The target is a DUF3572 domain-containing protein from Rhizobiaceae.

Target sequence: MKNSNIGANPEETAVSVLAWLANEPDMLGRFLALSGTRPDQLRQSMSDPAFLAGMLDFLMSHEPTLLAFCEATGTAPEDVVSAAHHFTGPTLGSGEY

Starting binder sequence: LHELLKEAVIIAIESDDPDDVEEAIKRLERFLEELKNMKSSPYIESLKRKTRILIKQLKQIYEKKKAAQ

Here is the predicted structure of the unmutated complex.
Amino acid sequence: MKNSNIGANPEETAVSVLAWLANEPDMLGRFLALSGTRPDQLRQSMSDPAFLAGMLDFLMSHEPTLLAFCEATGTAPEDVVSAAHHFTGPTLGSGEY
Amino acid sequence: LHELLKEAVIIAIESDDPDDVEEAIKRLERFLEELKNMKSSPYIESLKRKTRILIKQLKQIYEKKKAAQ
């Protein structure tokens, strides 16, 4: 039976990742540099699906990091994958609109 | 809902003042109390769990910022 992980809203998952990264300053700094994002742009960037997809991809790009996040926050790895697909899938080709 | 969670995390990252982080934590704690008063569902229970973890993470950031002063 699939749990009602529907309550694992993609935006809530993304916020959990950012909060976790905030306790990992080296990782947070690296992600911001790769994404070309300044810290004072975070408020705007958190509303941008492309930014959120990139953050989740950053986390997923290194499996030990992904698993550490999932363990620390009680997040299922498939919820992270689903959130990444949510922000990149249907809107990837239309992210310019 | 999501704006509250996002705002709290952004404040914790951007603010140099631990008091701003403490206020963000208090807002999350009030939100958690509201969730406890709502009808239980898989969604609400998941959100309660995420909010508790977020509070814990922000408390850690708060302590680090206080220690850095």

All structures and changes in binding described here were predicted by computation, and none was checked by experiment.

The first variant, S46V in the binder's helix 3, was predicted to be neutral. Serine had only grazed target G7 and A8, and valine grazed G7 alone, so the more hydrophobic side chain found little to cover. Binder H2 gained a hydrogen bond to target E11, but the starting design remained the running best.

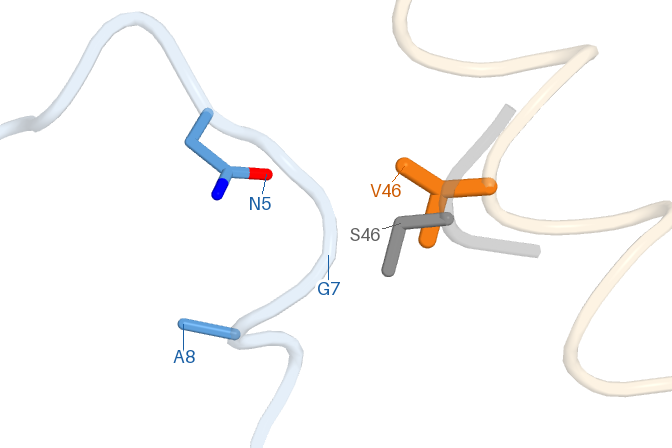
S46V beside target N5, G7 and A8, with the old side chain in gray, the new one in orange and target residues in blue. Here and below, any dashes link polar atoms that lie close in one sampled model; the discussion ignores those that don't recur across predictions.

With V9M in helix 1, computed binding went down sharply. Valine had rested against a hydrophobic patch formed by target V15, L18 and A19. The methionine variant could not be placed reliably on the target, so its contacts are unknown. The patch probably has room for a compact side chain but not a long one, and V9 was kept.

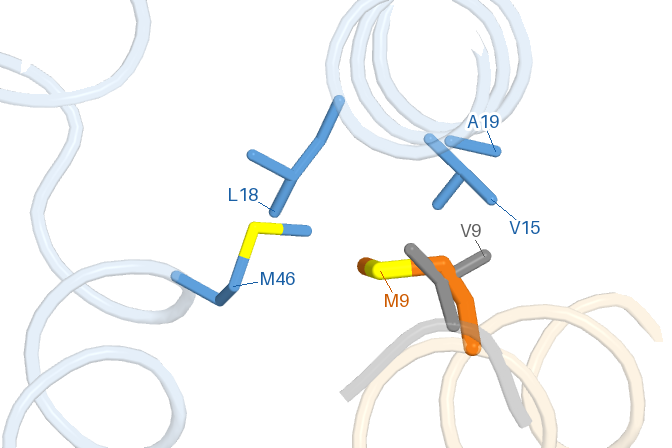
V9M with target V15, L18, A19 and M46.

K50S, in helix 3, improved the modelled interface. Lysine had lain against target E12 without forming a salt bridge, despite their opposite charges. Serine kept that contact and added a hydrogen bond to E12, and binder S46 formed another, while binder H2 lost its bond to target N9. A short hydroxyl side chain seemed to suit this glutamate better than a long, flexible cation. The variant became the running best.

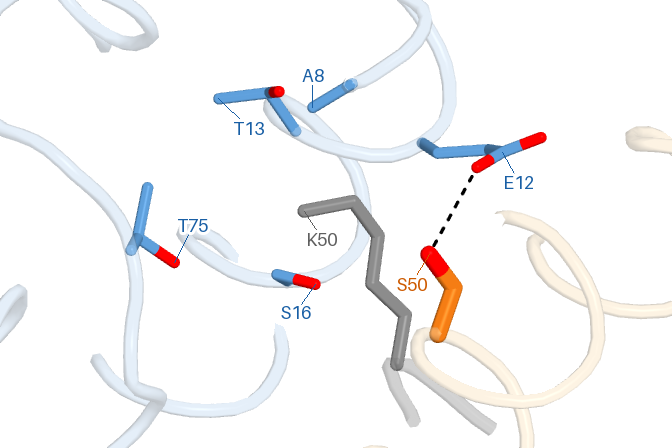
K50S among target A8, E12, T13, S16 and T75.

Predicted affinity increased again with L54V, one turn further along helix 3. Leucine had pressed against target V15, whereas valine only brushed V15 and A19. Lighter contact does not by itself explain a gain, though the smaller, beta-branched residue may have let the helix settle more comfortably. L54V was carried forward with K50S.

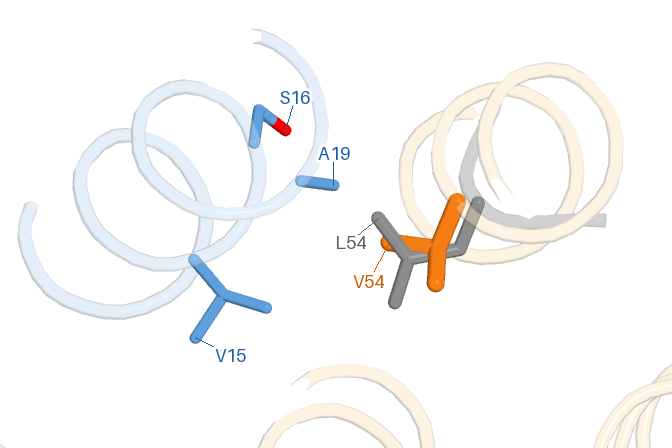
L54V facing target V15, S16 and A19.

V54I left computed binding about the same. Isoleucine restored firm contact with target V15, and binder K6 gained a hydrogen bond to the backbone of target M46. Because isoleucine is as large as leucine yet performed like valine, beta-branched shape probably mattered more here than size. The running best kept V54.

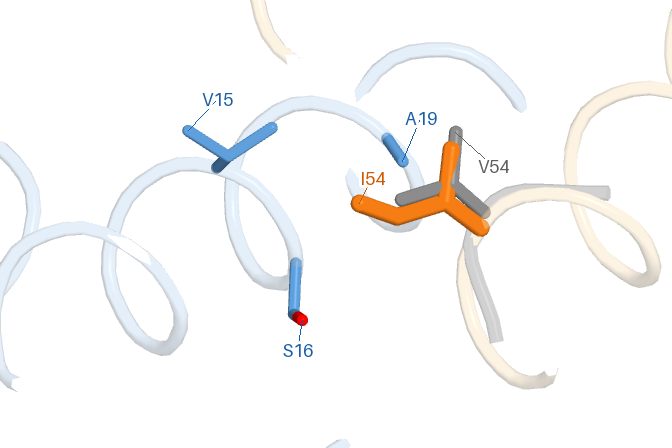
V54I facing target V15, S16 and A19.

The reversion S50K was predicted to impair binding severely. Lysine still lay against target E12, but the hydrogen bond from position 50 disappeared, as did those that binder H2 and S46 had made to the same glutamate. The long side chain apparently disturbed a whole cluster of donors. Serine, now favored in both directions of the exchange, stayed.

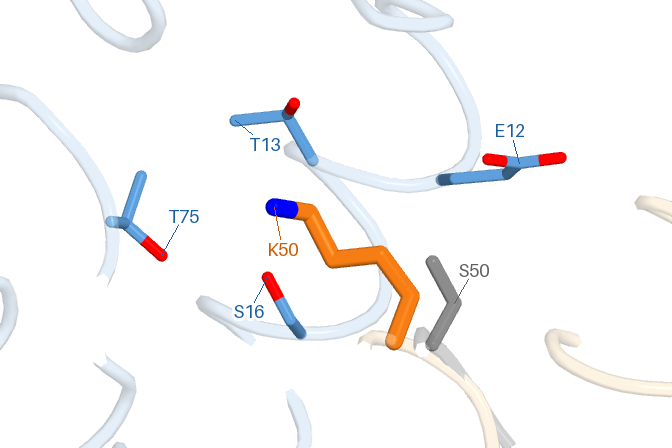
S50K among target E12, T13, S16 and T75.

S46Y produced no clear change in predicted affinity. Serine's hydrogen bond to target E12 gave way to a ring lying against target G7, A8 and E12, with hydrogen bonds to target T13 and D79. Binder Y43 also came against target G7, but binder S50 lost its bond to E12. The new contacts may simply have offset the weakened cluster around that glutamate, and the edit was not kept.

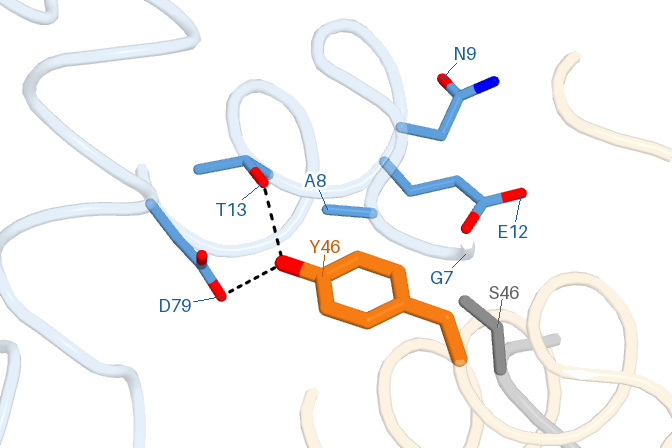
S46Y with target G7, A8, N9, E12, T13 and D79.

The next variant combined E14Q in helix 1 with Y43T in helix 3, and the pair was predicted to be beneficial. In the running best, E14 had made only glancing contact with target P39, D40 and R43. Glutamine donated a hydrogen bond to the backbone of P39 and removed a negative charge near D40. Neither tyrosine nor threonine at position 43 had a steady target contact. The visible change was thus at position 14, but neither edit was tested alone, so the credit cannot be divided. Both entered the running best.

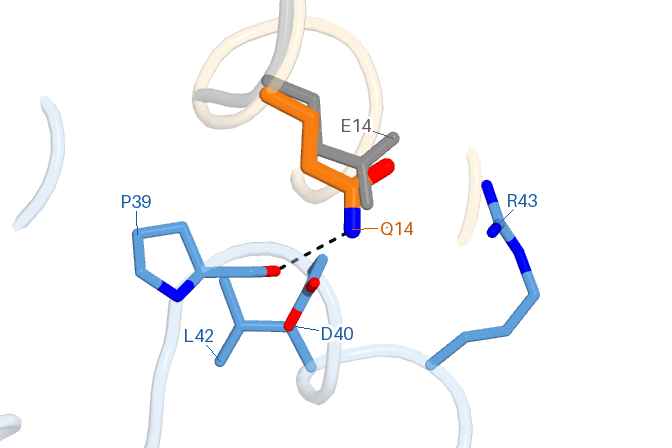
E14Q beside target P39, D40, L42 and R43.

K39P, in a binder loop, together with K56R in helix 3, had little effect on the modelled interface. Position 39 made no lasting contact with the target as either lysine or proline. K56 had skimmed target A72, and arginine gave up even that. Both positions appeared peripheral to the interface, and neither edit was retained.

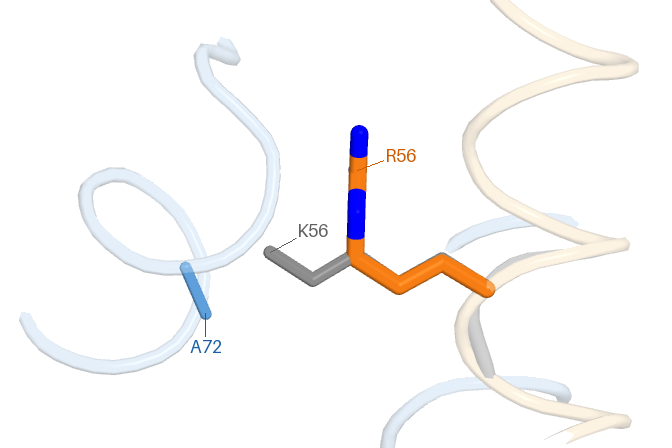
K56R near target A72.

Computed binding also held level when Q14M was paired with K64V. Methionine traded glutamine's hydrogen bond to the target P39 backbone for nonpolar contact with P39 and D40. In helix 3, K64 had bonded to both the backbone and side chain of target N23, while valine made no steady contact. Either these bonds were worth little or a gain at one position masked a loss at the other. The running best was unchanged.

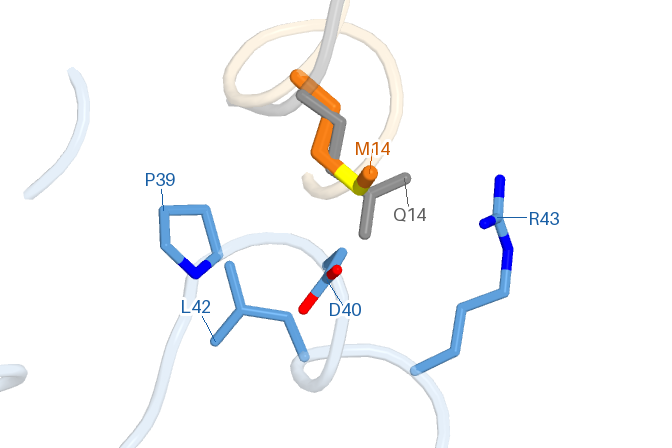
Q14M beside target P39, D40, L42 and R43.

On its own, K56R was predicted to be neutral. The faint contact with target A72 again vanished, and nothing replaced it. This suggested that the earlier pairing with K39P had concealed no sizeable opposing effects. Lysine remained.

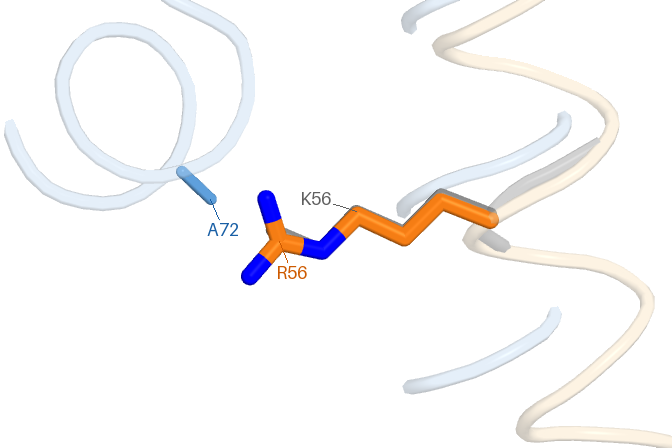
K56R near target A72.

The modelled interface deteriorated with I61F in helix 3. Isoleucine had fitted against target A22 and N23. Phenylalanine kept the A22 contact and made a hydrogen bond to N23 through its backbone, but binder Q60 and K64 each lost a bond to N23. The rigid ring probably fitted this spot less well and shifted its neighbors, so I61 was retained.

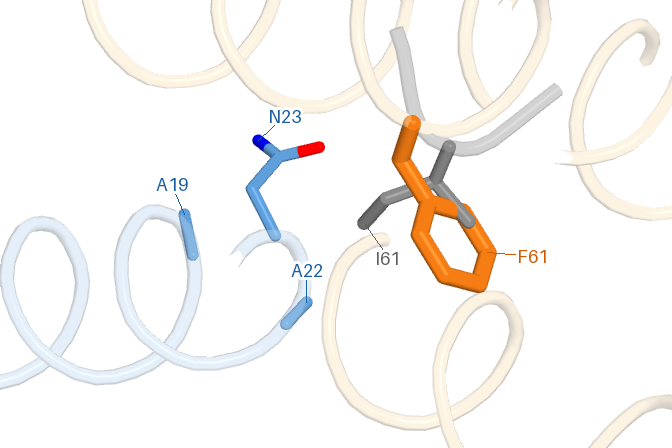
I61F against target A19, A22 and N23.

Q14Y was predicted to be deleterious. Tyrosine preserved the hydrogen bond to the target P39 backbone, added one to target L42 and lay against P39. Elsewhere, binder H2, K6 and I53 gained contacts with target E11, M46 and S16, respectively, while binder I10 lost its hold on target L42. The contacts do not clearly explain the decline, although the bulky ring may have gained its place at the expense of hydrophobic fit next door. Q14 stayed.

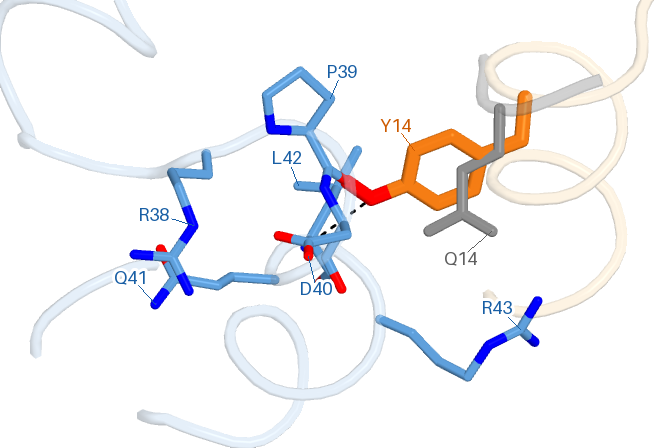
Q14Y with target R38, P39, D40, Q41, L42 and R43.

Two conservative edits in helix 1, E7D and I10L, together left predicted affinity essentially unchanged. Aspartate maintained glutamate's salt bridge to target R43, and leucine covered target L42 and R43 as isoleucine had. Binder H2 gained contact with target E11, and binder Q57 lost its backbone hydrogen bond to target N23. Charge and hydrophobicity seemed to matter more than exact shape at these two positions. The pair was not adopted.

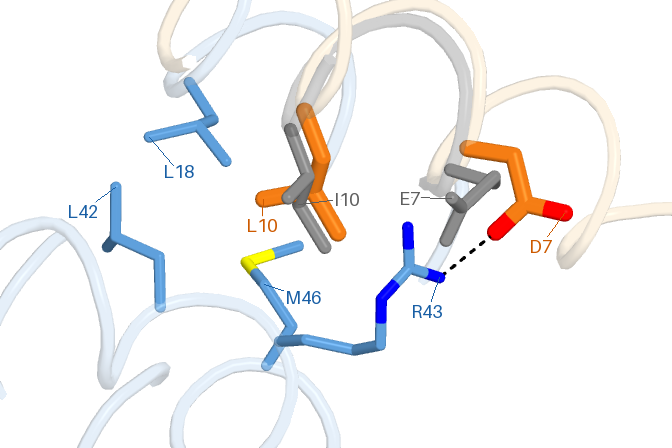
E7D and I10L with target L18, L42, R43 and M46.

Q60L, in helix 3, moved computed binding neither up nor down appreciably. Glutamine had hydrogen-bonded to target N23, whereas leucine, with no polar group to offer, merely brushed it. That bond appeared dispensable, perhaps because binder Q57 and K64 also engaged N23. The running best kept glutamine.

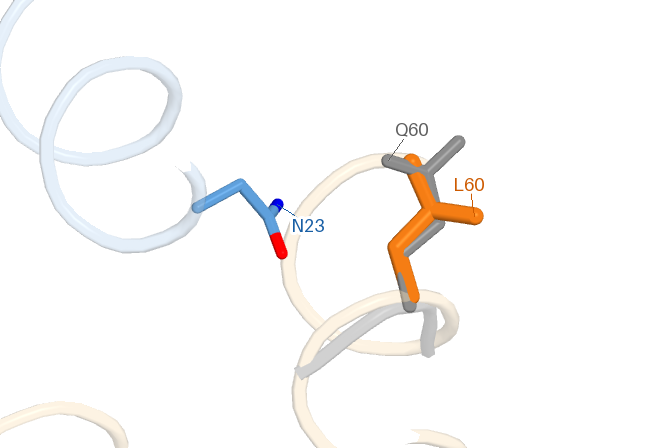
Q60L near target N23.

For Q57M, also in helix 3, the prediction was neutral. Like glutamine, methionine lay across target A19 and W20 and kept the backbone hydrogen bond to target N23. The side-chain bond to N23 was lost, along with the one from binder Q60. Covering A19 and W20 may therefore be the main job of this side chain, and either residue could do it. The edit was not carried forward.

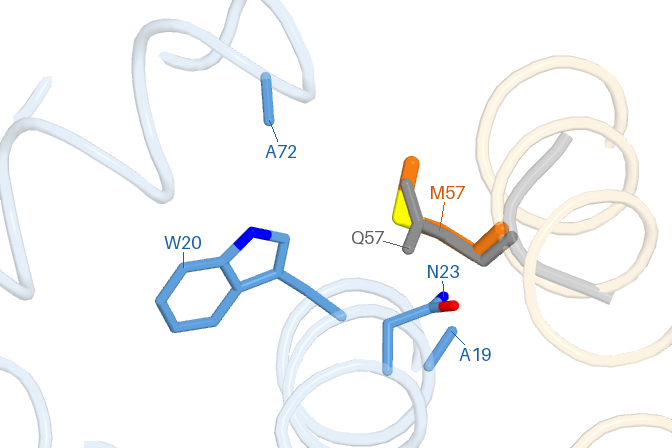
Q57M with target A19, W20, N23 and A72.

Q60H made no appreciable difference to predicted affinity. Histidine replaced glutamine's hydrogen bond to target N23 with a marginal contact. Binder K64 also lost a bond to N23, and binder K6 lost its contact with target M46. Since the Q60 and K64 bonds could go here without a clear cost, their loss alone is unlikely to explain the decline with I61F. Q60 was retained.

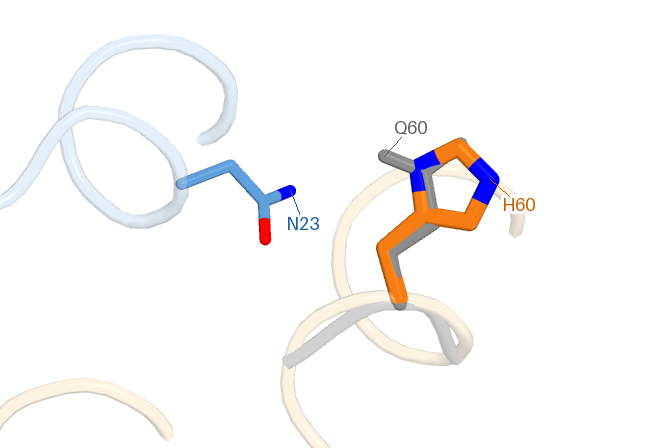
Q60H near target N23.

Combining K6V and Q14K in helix 1 left the modelled interface about as good as before. Valine kept lysine's contacts with target V15 and M46 but gave up its salt bridge to target E11. K14 only skimmed target P39 and D40, without glutamine's backbone bond. Binder H2 and Q57 lost hydrogen bonds to target E11 and N23, while binder E7, I53 and V54 gained contacts with target R43, S16 and A19, respectively. Closer packing may have compensated for the polar losses, and neither edit was kept.

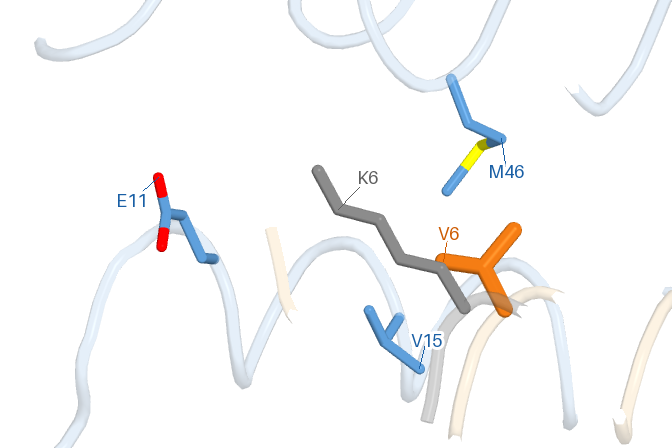
K6V with target E11, V15 and M46.

K56V was predicted to be neutral. Valine lost lysine's slight contact with target A72, and binder H2 lost its hydrogen bond to target E11. With lysine, arginine and valine performing alike, position 56 appeared to contribute little, and the running best stood.

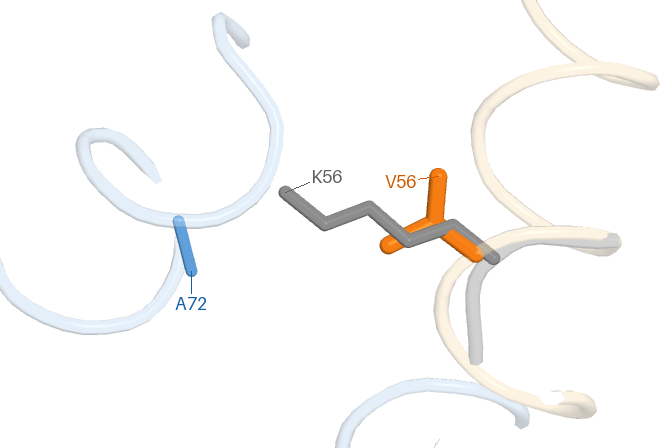
K56V near target A72.

The best design overall carried E14Q, Y43T, K50S and L54V. Its predicted binding was far stronger than that of the starting design, and its interface was modelled with confidence.

Final binder sequence: LHELLKEAVIIAIQSDDPDDVEEAIKRLERFLEELKNMKSSPTIESLKRSTRIVIKQLKQIYEKKKAAQ

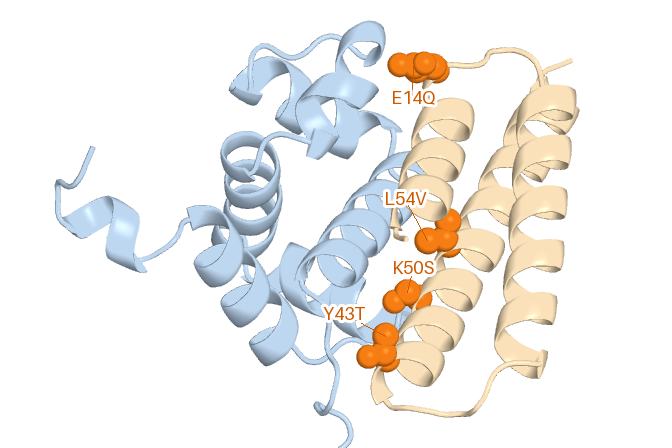
The final complex, with the target in pale blue, the binder in pale orange and side chains that differ from the start as orange spheres.

Against this target, the predictions favor compact hydrophobic side chains over the surface formed by target V15, L18, A19, A22 and L42. On the binder, that means valine at 9, valine or isoleucine at 54, isoleucine at 61, and isoleucine or leucine at 10. Binder I13 and I53, never varied, add contacts with this surface and with target T73, respectively. Glutamine or methionine at 57 covers target A19 and W20.

Among the polar contacts, the clearest preference is for serine at binder position 50, which joins binder H2 and S46 in hydrogen bonding to target E12. An acidic residue at 7 pairs with target R43, though its removal was never tested. Glutamine at 14 reaches the target P39 backbone, but its predicted benefit was seen only together with Y43T. Binder positions 46, 56 and 60 look tolerant, and individual hydrogen bonds to target N23 appear expendable.

The predictions argue most strongly against methionine at binder position 9 and lysine at 50, and also against leucine at 54, tyrosine at 14 and phenylalanine at 61. They favor side chains that fit the available space over larger ones that merely reach more of the target.